The site on this cupin domain-containing protein poses a mixed chemical problem. Nonpolar side chains on its strands lie beside loops carrying glycine, proline, histidine and acidic residues, with a pair of arginines on a nearby helix. A binder must fit this uneven surface while compensating for the water it strips from polar groups.

Target sequence: MGYSKVNVHDLEPAGPGGVVRFVRRELDLLAFGINWFEIPPNADGHAHNEQDSGQEEVNVIVRGSGTYVIEGEEVPIREGDVFRFDPETTRGPKAGPEGLTMVAVGAPRGSYEPRGPY

Starting binder, a 117-residue nanobody: QLQLVESGGGLVQAGGSMRLSCAASGSSYFYVDGWHRQAPGKQRELVAAIFGSAPSYDDSVKGRFTISRDNTKNTVYLQMNSLKVEDTAVYYCARFVISAITDKTYWGQGTQVTVSS

The two are predicted to dock like this:
């Protein structure tokens, strides 16, 4: 068929601690990456970037709260926030007491060409 | 390139304690660190994992083992107390790297832990 569908809550949590659900792999996407993350309460996600992969990354905050540490600056996180990162930008989320649910989307910088003013 | 080097294994009497260390070098990825073990003739199994400061444990080691992390040394530890003969295995540290596009596990070469009665 020309489409596929998954509910992330029907996916098995993956990796040690069950922190990721592999959406890109389940949908067999070839144009970009997308995964669903459940960060445990009060967990520090460590400083990281995507410089080696060259990925521009967007994180959509689905639920919870916390603080993003971005190049040493603490930036509050609340539900509905959308963060965009250059590949080289160092960032790490710190989940609040309810944990943090986010969607990560990534693709090589420059792989998308807008087709209109929006 | 990410490299993981385990140390601290060896021979210990049942009831004893031992601390394993895993030093990581390289890459700044979003990851979960963990310890796995493989006894002779058995499948490799997850023993403990840590995401940031949030640990998780297999039921067989809960209350006896403690995973921790020293971010300044990029090192993860497994403190094993009240060791039993059935804890005898090769212990592997692992870093499970995750992102929008990456789901790769990096493994150390393993360190033998032998618990004698």
């Amino acid at each position: 068929m020309g489409y596929s569908k998954v509910n992330v809550h029907d996916l098995e949590p993956a990796g040690p601690g069950g922190v990721v659900r592999f959406v890109r792999r389940e949908l067999d996407l070839l144009a970009f990456g997308i995964n669903w993350f459940e960060i445990p309460p009060n967990a520090d996600g460590h400083a990281h970037n995507e410089q080696d992969s060259g990925q521009e990354e967007v994180n959509v905050i689905v639920r919870g709260s916390g603080t993003y540490v971005i190049e040493g600056e603490e930036v509050p996180i609340r539900e509905g926030d959308v963060f965009r990162f250059d590949p080289e930008t160092t960032r790490g989320p710190k989940a609040g007491p309810e944990g943090l649910t986010m969607v990560a989307v990534g693709a090589p910088r420059g792989s998308y060409e807008p087709r209109g003013p929006y | 390139q990410l490299q993981l080097v385990e140390s601290g294994g060896g021979l210990v009497q049942a009831g004893g304690s031992m601390r394993l260390s895993c030093a990581a070098s390289g890459s700044s990825y979003f990851y979960v660190d963990g310890w796995h073990r493989q006894a002779p003739g058995k499948q490799r199994e997850l023993v403990a994992a840590i995401f940031g400061s949030a640990p998780s444990y297999d039921d067989s080691v809960k209350g006896r083992f403690t995973i921790s992390r020293d971010n300044t040394k990029n090192t993860v530890y497994l403190q094993m107390n009240s060791l039993k003969v059935e804890d005898t295995a090769v212990y592997y540290c692992a870093r499970f790297v995750i992102s929008a596009i990456t789901d790769k596990t990096y493994w150390g070469q393993g360190t033998q832990v032998t618990v004698s009665s």

Every structure and binding outcome here is computed, and none is measured. Numbering is sequential along each chain and follows no antibody scheme. Each candidate is made from, and compared with, the best design so far, called the template.

## Candidate 1: F30M

F30M yields a binder predicted to grip the target about as firmly as the template. In CDR1, F30 rests against target F37, G45, H48 and P93, whereas methionine reaches H46 and H48. The binder's Y29 also trades its hydrogen bond to target D52 for packing against E50 and S53. These new contacts may offset the loss of the ring, but the template keeps F30.

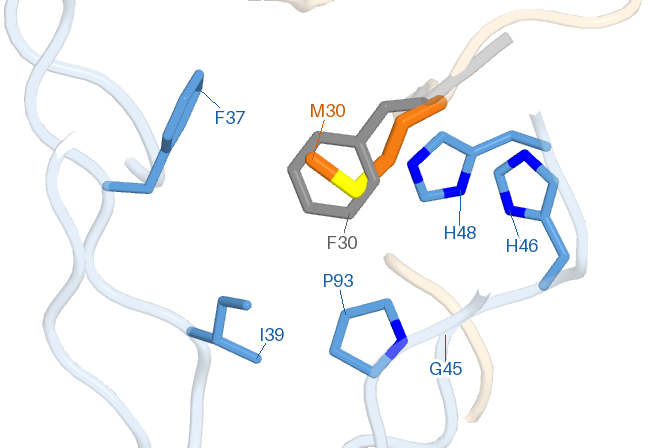
F30M near target F37, H46, H48 and P93, with the old side chain gray, the new one orange and target residues blue. Throughout, dashed lines are the polar contacts of just the one model drawn; the discussion ignores those that don't recur across predictions.

## Candidate 2: D103L

If D103L goes ahead, the template is expected to remain the better binder. D103 in CDR3 lies against target F22 and forms a salt bridge with R25. Leucine cannot pair with that charge, a likely cost, although the candidate has no reliable modelled pose to confirm it. D103 stays.

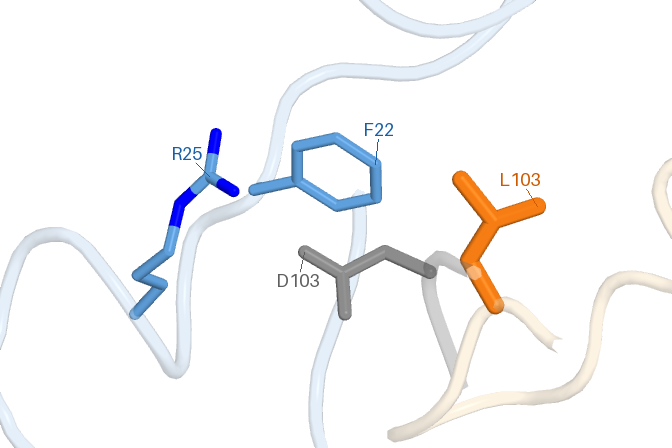
D103L beside target F22 and R25.

## Candidate 3: F51H

The thing to know about F51H is that it greatly weakens the predicted interaction. F51 in CDR2 covers a nonpolar target patch made of V19, I39, P40, A43 and G45. Histidine is smaller and more polar, so it probably gains too little there to pay for shedding water. The mutant cannot be placed with confidence, and F51 is retained.

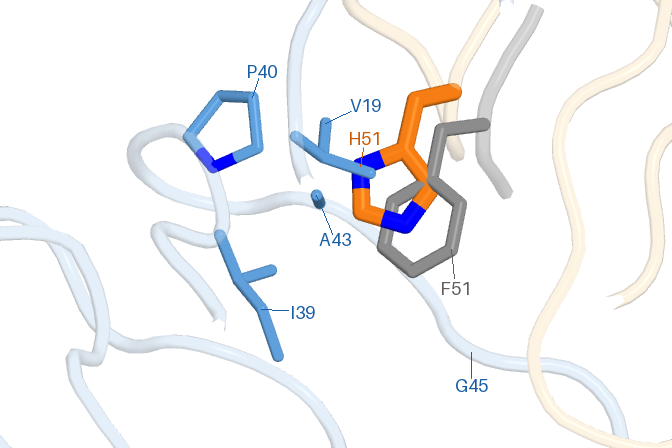
F51H among target V19, I39, P40, A43 and G45.

## Candidate 4: S53M and S99E

Following S53M and S99E, the modelled complex is far less stable. The binder's S53 in CDR2 only grazes target N42, A43 and D44, while S99 in CDR3 makes a backbone hydrogen bond to target N35. Glutamate might be repelled by the target's nearby E50 and E57, but the pose is uncertain and neither mutation is tested alone. Both are dropped.

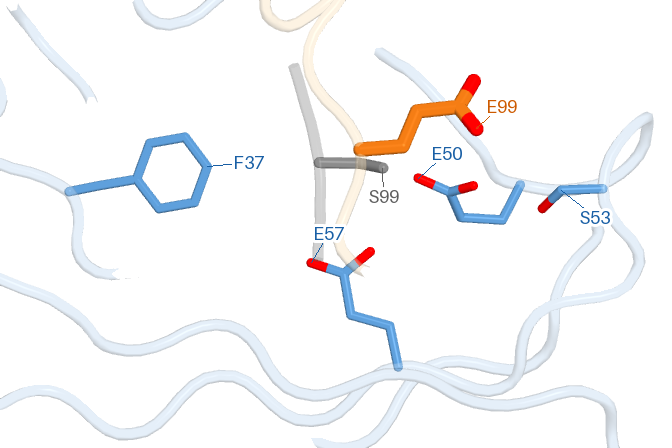
S99E near target F37, E50, S53 and E57.

## Candidate 5: V32F

V32F gives a binder with a firmer predicted grip than the template. V32 in CDR1 touches target P16 and V19, and phenylalanine extends that contact to G15. A flat ring plausibly suits this loop, where glycine leaves the backbone accessible and proline offers a nonpolar face.

The neighbours adjust as well. Binder F51 and S56 pick up target P16, L46 leaves it, and F96 leaves both G15 and P16. Binder S99 gains a hydrogen bond to target E50. V32F enters the template.

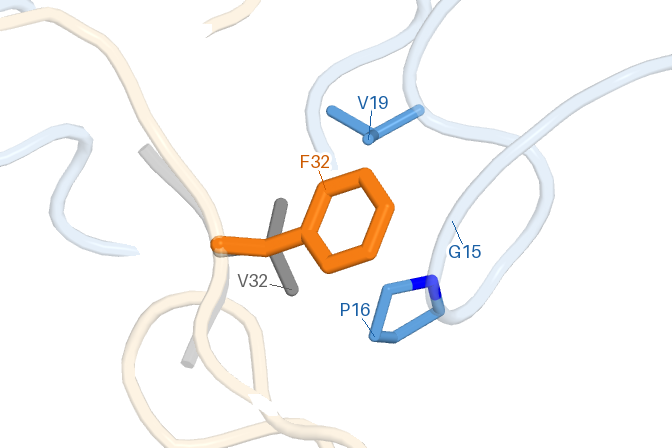
V32F beside target G15, P16 and V19.

## Candidate 6: I98V

If I98V is made, the template is predicted to bind better than the mutant. I98 in CDR3 spans target V20, F22 and F37. Valine, one carbon smaller, no longer reaches V20, and binder F30 loses touch with target P93. This hydrophobic patch seems to reward being filled, and I98 stays.

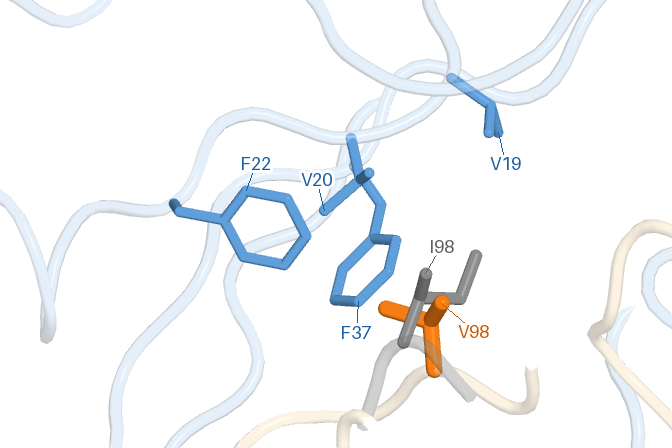
I98V among target V19, V20, F22 and F37.

## Candidate 7: I98N

I98N weakens the computed interaction with the target. Asparagine keeps target V20 and F37 but loses F22. Elsewhere the packing shifts, with binder F32, for example, exchanging target G15 for V20. Taken with valine, this polar replacement suggests that position 98 needs both reach and nonpolar character. The template is unchanged.

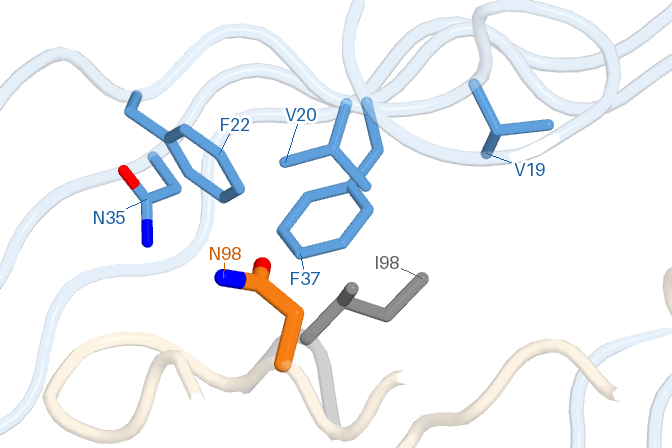
I98N near target V20, F22, N35 and F37.

## Candidate 8: S28D and F30I

With S28D and F30I, the complex is predicted to be much less stable. In the template, S28 of CDR1 shares a backbone-to-backbone hydrogen bond with target N49, and F30 sits against target F37, G45, H48 and P93. The mutant has no dependable pose. An added charge near an acidic target loop could hurt, as could a branched side chain replacing a flat ring, but the effects cannot be separated. Neither mutation is kept.

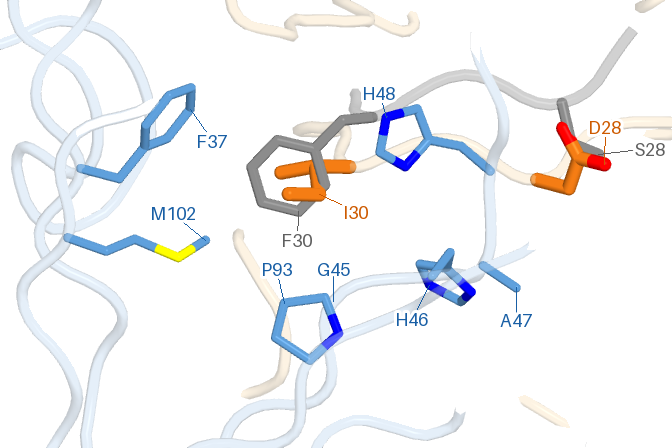
F30I and S28D, with target residues including F37, G45, H48 and P93.

## Candidate 9: Y31M

Y31M produces a binder expected to hold the target about as firmly as the template. Y31 in CDR1 leans on target H46, while methionine moves to H48. Binder Y29, F96 and A100 gain packing as F30 and F32 lose some. The exchange appears to balance, suggesting that tyrosine is not essential here, though it stays in the template.

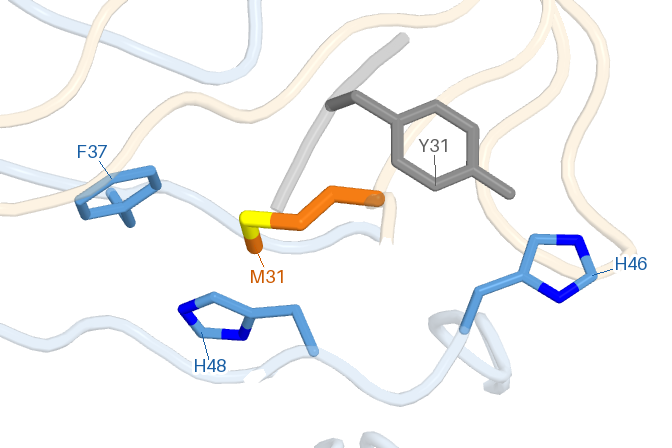
Y31M near target F37, H46 and H48.

## Candidate 10: S53N

If the binder takes S53N, it is predicted to outperform the template. Serine at this CDR2 position has no consistent contact, and asparagine only brushes target N42, A43 and D44. An amide could suit the polar groups of that loop, but such faint contacts do not explain the gain. S53N joins V32F in the template.

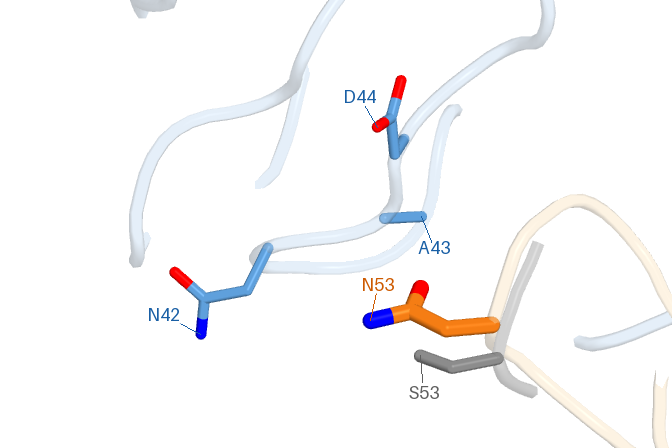
S53N beside target N42, A43 and D44.

## Candidate 11: Y31L and S99G

Together, Y31L and S99G sharply weaken the modelled interaction. Leucine shifts position 31 from target H46 to H48. Glycine preserves the backbone bond to target N35 but gives up serine's hydrogen bonds to E50 and Q55, and it may loosen CDR3. Binder S28 also loses its bonds to target N49, and F30 leaves target F37.

Methionine makes a similar shift at position 31 without a net cost, which casts suspicion on S99G without isolating it. Both mutations are set aside.

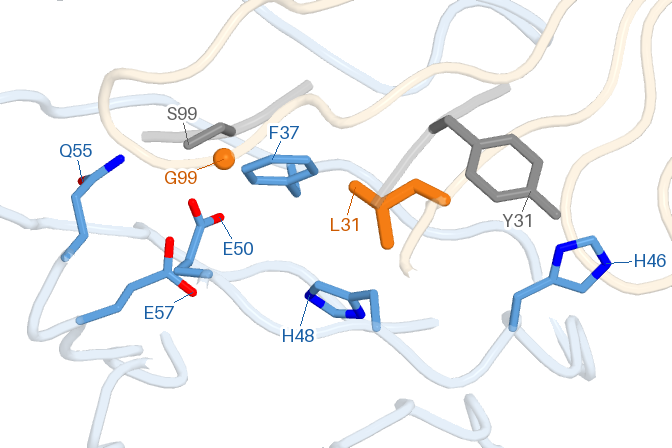
S99G and Y31L, with target residues including H46, H48, E50 and Q55.

## Candidate 12: I50M and F51W

Following I50M and F51W, the computed complex is far less stable. In CDR2, I50 scarcely meets target P16, while F51 contacts P16, V19, I39, P40, A43 and G45. Tryptophan may be too bulky for that patch, although methionine could also disturb the binder's own packing. No trustworthy pose settles the question, and the template stands.

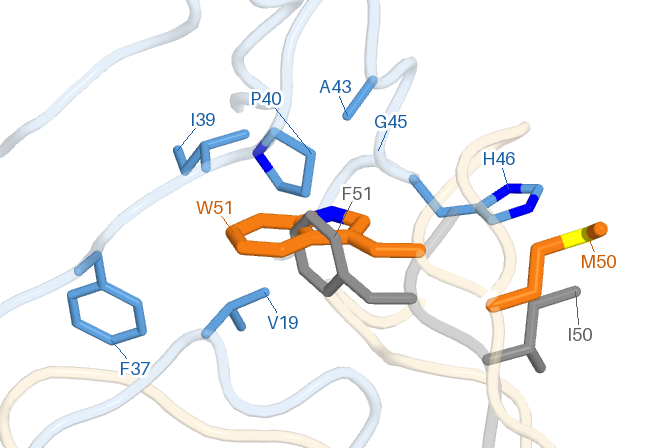
F51W and I50M, with target residues including V19, I39, P40 and A43.

## Candidate 13: Y29G and Y31H

Y29G with Y31H yields a binder predicted to grip more firmly than the template. Glycine gives up tyrosine's packing against target D52 and only skims H46, H48 and N49. Histidine keeps a ring against target H46 and adds a hydrogen bond to it, a natural pairing because imidazole can both donate and accept.

In CDR3, A100 gains backbone hydrogen bonds to target N35 and E57, while the bonds from binder S28 to target N49 and from binder S99 to target E50 disappear. The histidine pairing is an appealing explanation, but neither mutation can take the credit alone. Both enter the template.

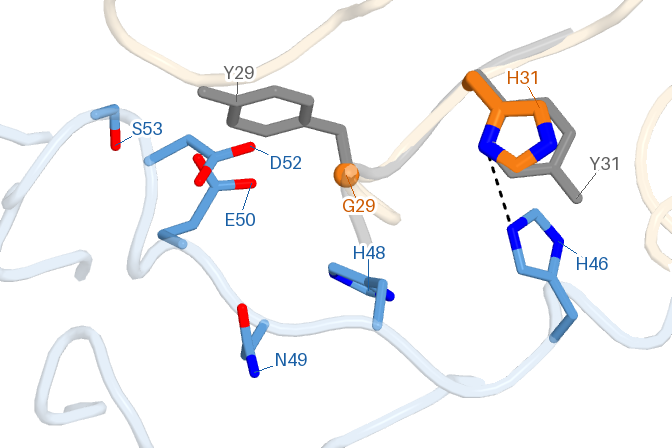
Y29G and Y31H near target H46, H48, N49 and D52.

## Candidate 14: F51W and D103T

If F51W and D103T go ahead, the template is expected to be the better binder by far. Tryptophan retains target I39, P40 and A43 but loses P16, V19 and G45, so the larger ring reaches less of the patch. Threonine forfeits aspartate's salt bridges to target R24 and R25 and hardly reaches F22. Either loss could matter, and neither mutation is carried forward.

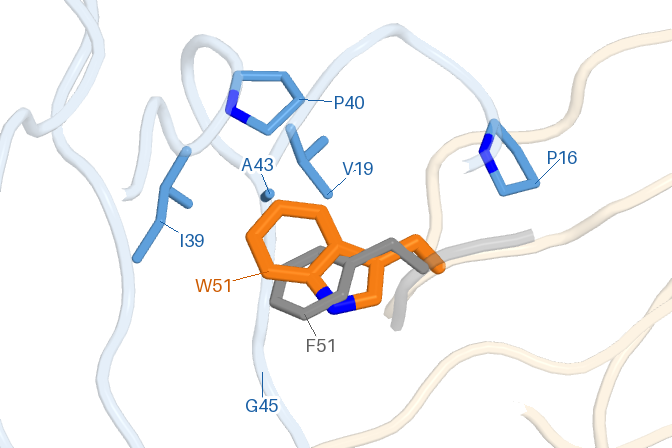
F51W among target P16, V19, I39, P40, A43 and G45.

## Candidate 15: N53Y

The thing to know about N53Y is that it severely weakens the predicted interaction. In the current template, N53 forms a hydrogen bond to the backbone of target D44. Tyrosine merely rests against that residue, and binder D103 loses its salt bridge to target R24. Serine may be too short for this loop and tyrosine too large. N53 stays.

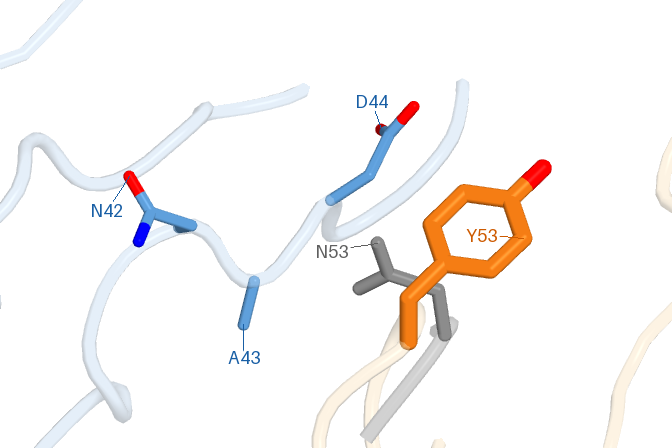
N53Y beside target N42, A43 and D44.

## Candidate 16: S27R

Following S27R, the modelled complex is about equally stable. S27 in CDR1 forms a hydrogen bond to target D52, whereas arginine makes only glancing contact with N49 and D52. Loose attraction to the acidic loop may make up for the bond, or the bond may contribute little. The template keeps S27.

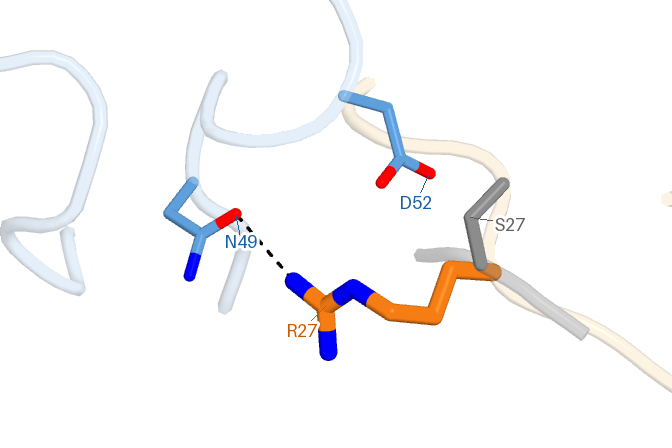
S27R near target N49 and D52.

## What the target asks of a binder

The best design overall is candidate 13, which carries Y29G, Y31H, V32F and S53N. It is predicted to bind far better than the starting nanobody, and its interface is modelled with confidence.

Final sequence: QLQLVESGGGLVQAGGSMRLSCAASGSSGFHFDGWHRQAPGKQRELVAAIFGNAPSYDDSVKGRFTISRDNTKNTVYLQMNSLKVEDTAVYYCARFVISAITDKTYWGQGTQVTVSS

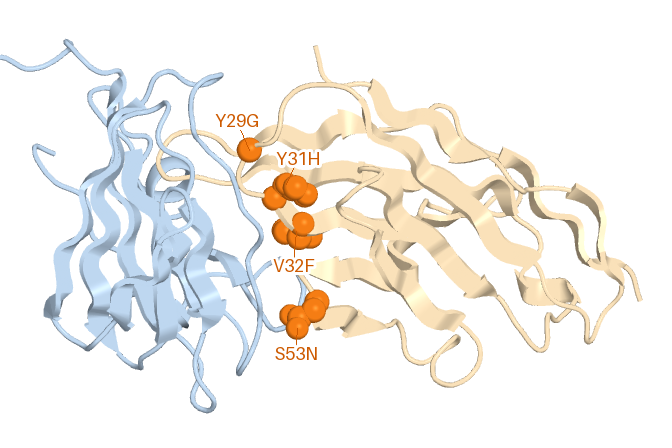
The whole final complex, with the target pale blue, the binder pale orange and side chains that differ from the start as orange spheres.

The predictions favor nonpolar side chains sized to their patches. These are phenylalanine at binder position 32 over target G15, P16 and V19, phenylalanine at 51 against target V19, I39 and P40, and isoleucine at 98 across target V20, F22 and F37. Position 30 accepts phenylalanine or methionine.

Around them, the favored design places compact polar residues. Aspartate at 103 pairs with target R24 and R25, asparagine at 53 meets the backbone of target D44, and histidine at 31, tested only alongside glycine at 29, bonds to target H46. The small binder residues S99 and A100 offer backbone hydrogen bonds to target I34, N35 and E57, while position 27 tolerates serine or arginine.

The predictions argue against histidine at 51, a smaller or polar residue at 98, tyrosine at 53 and loss of the charge at 103. Tryptophan at 51, glutamate or glycine at 99, and S28D with F30I also look unfavorable, though that evidence comes only from paired mutations.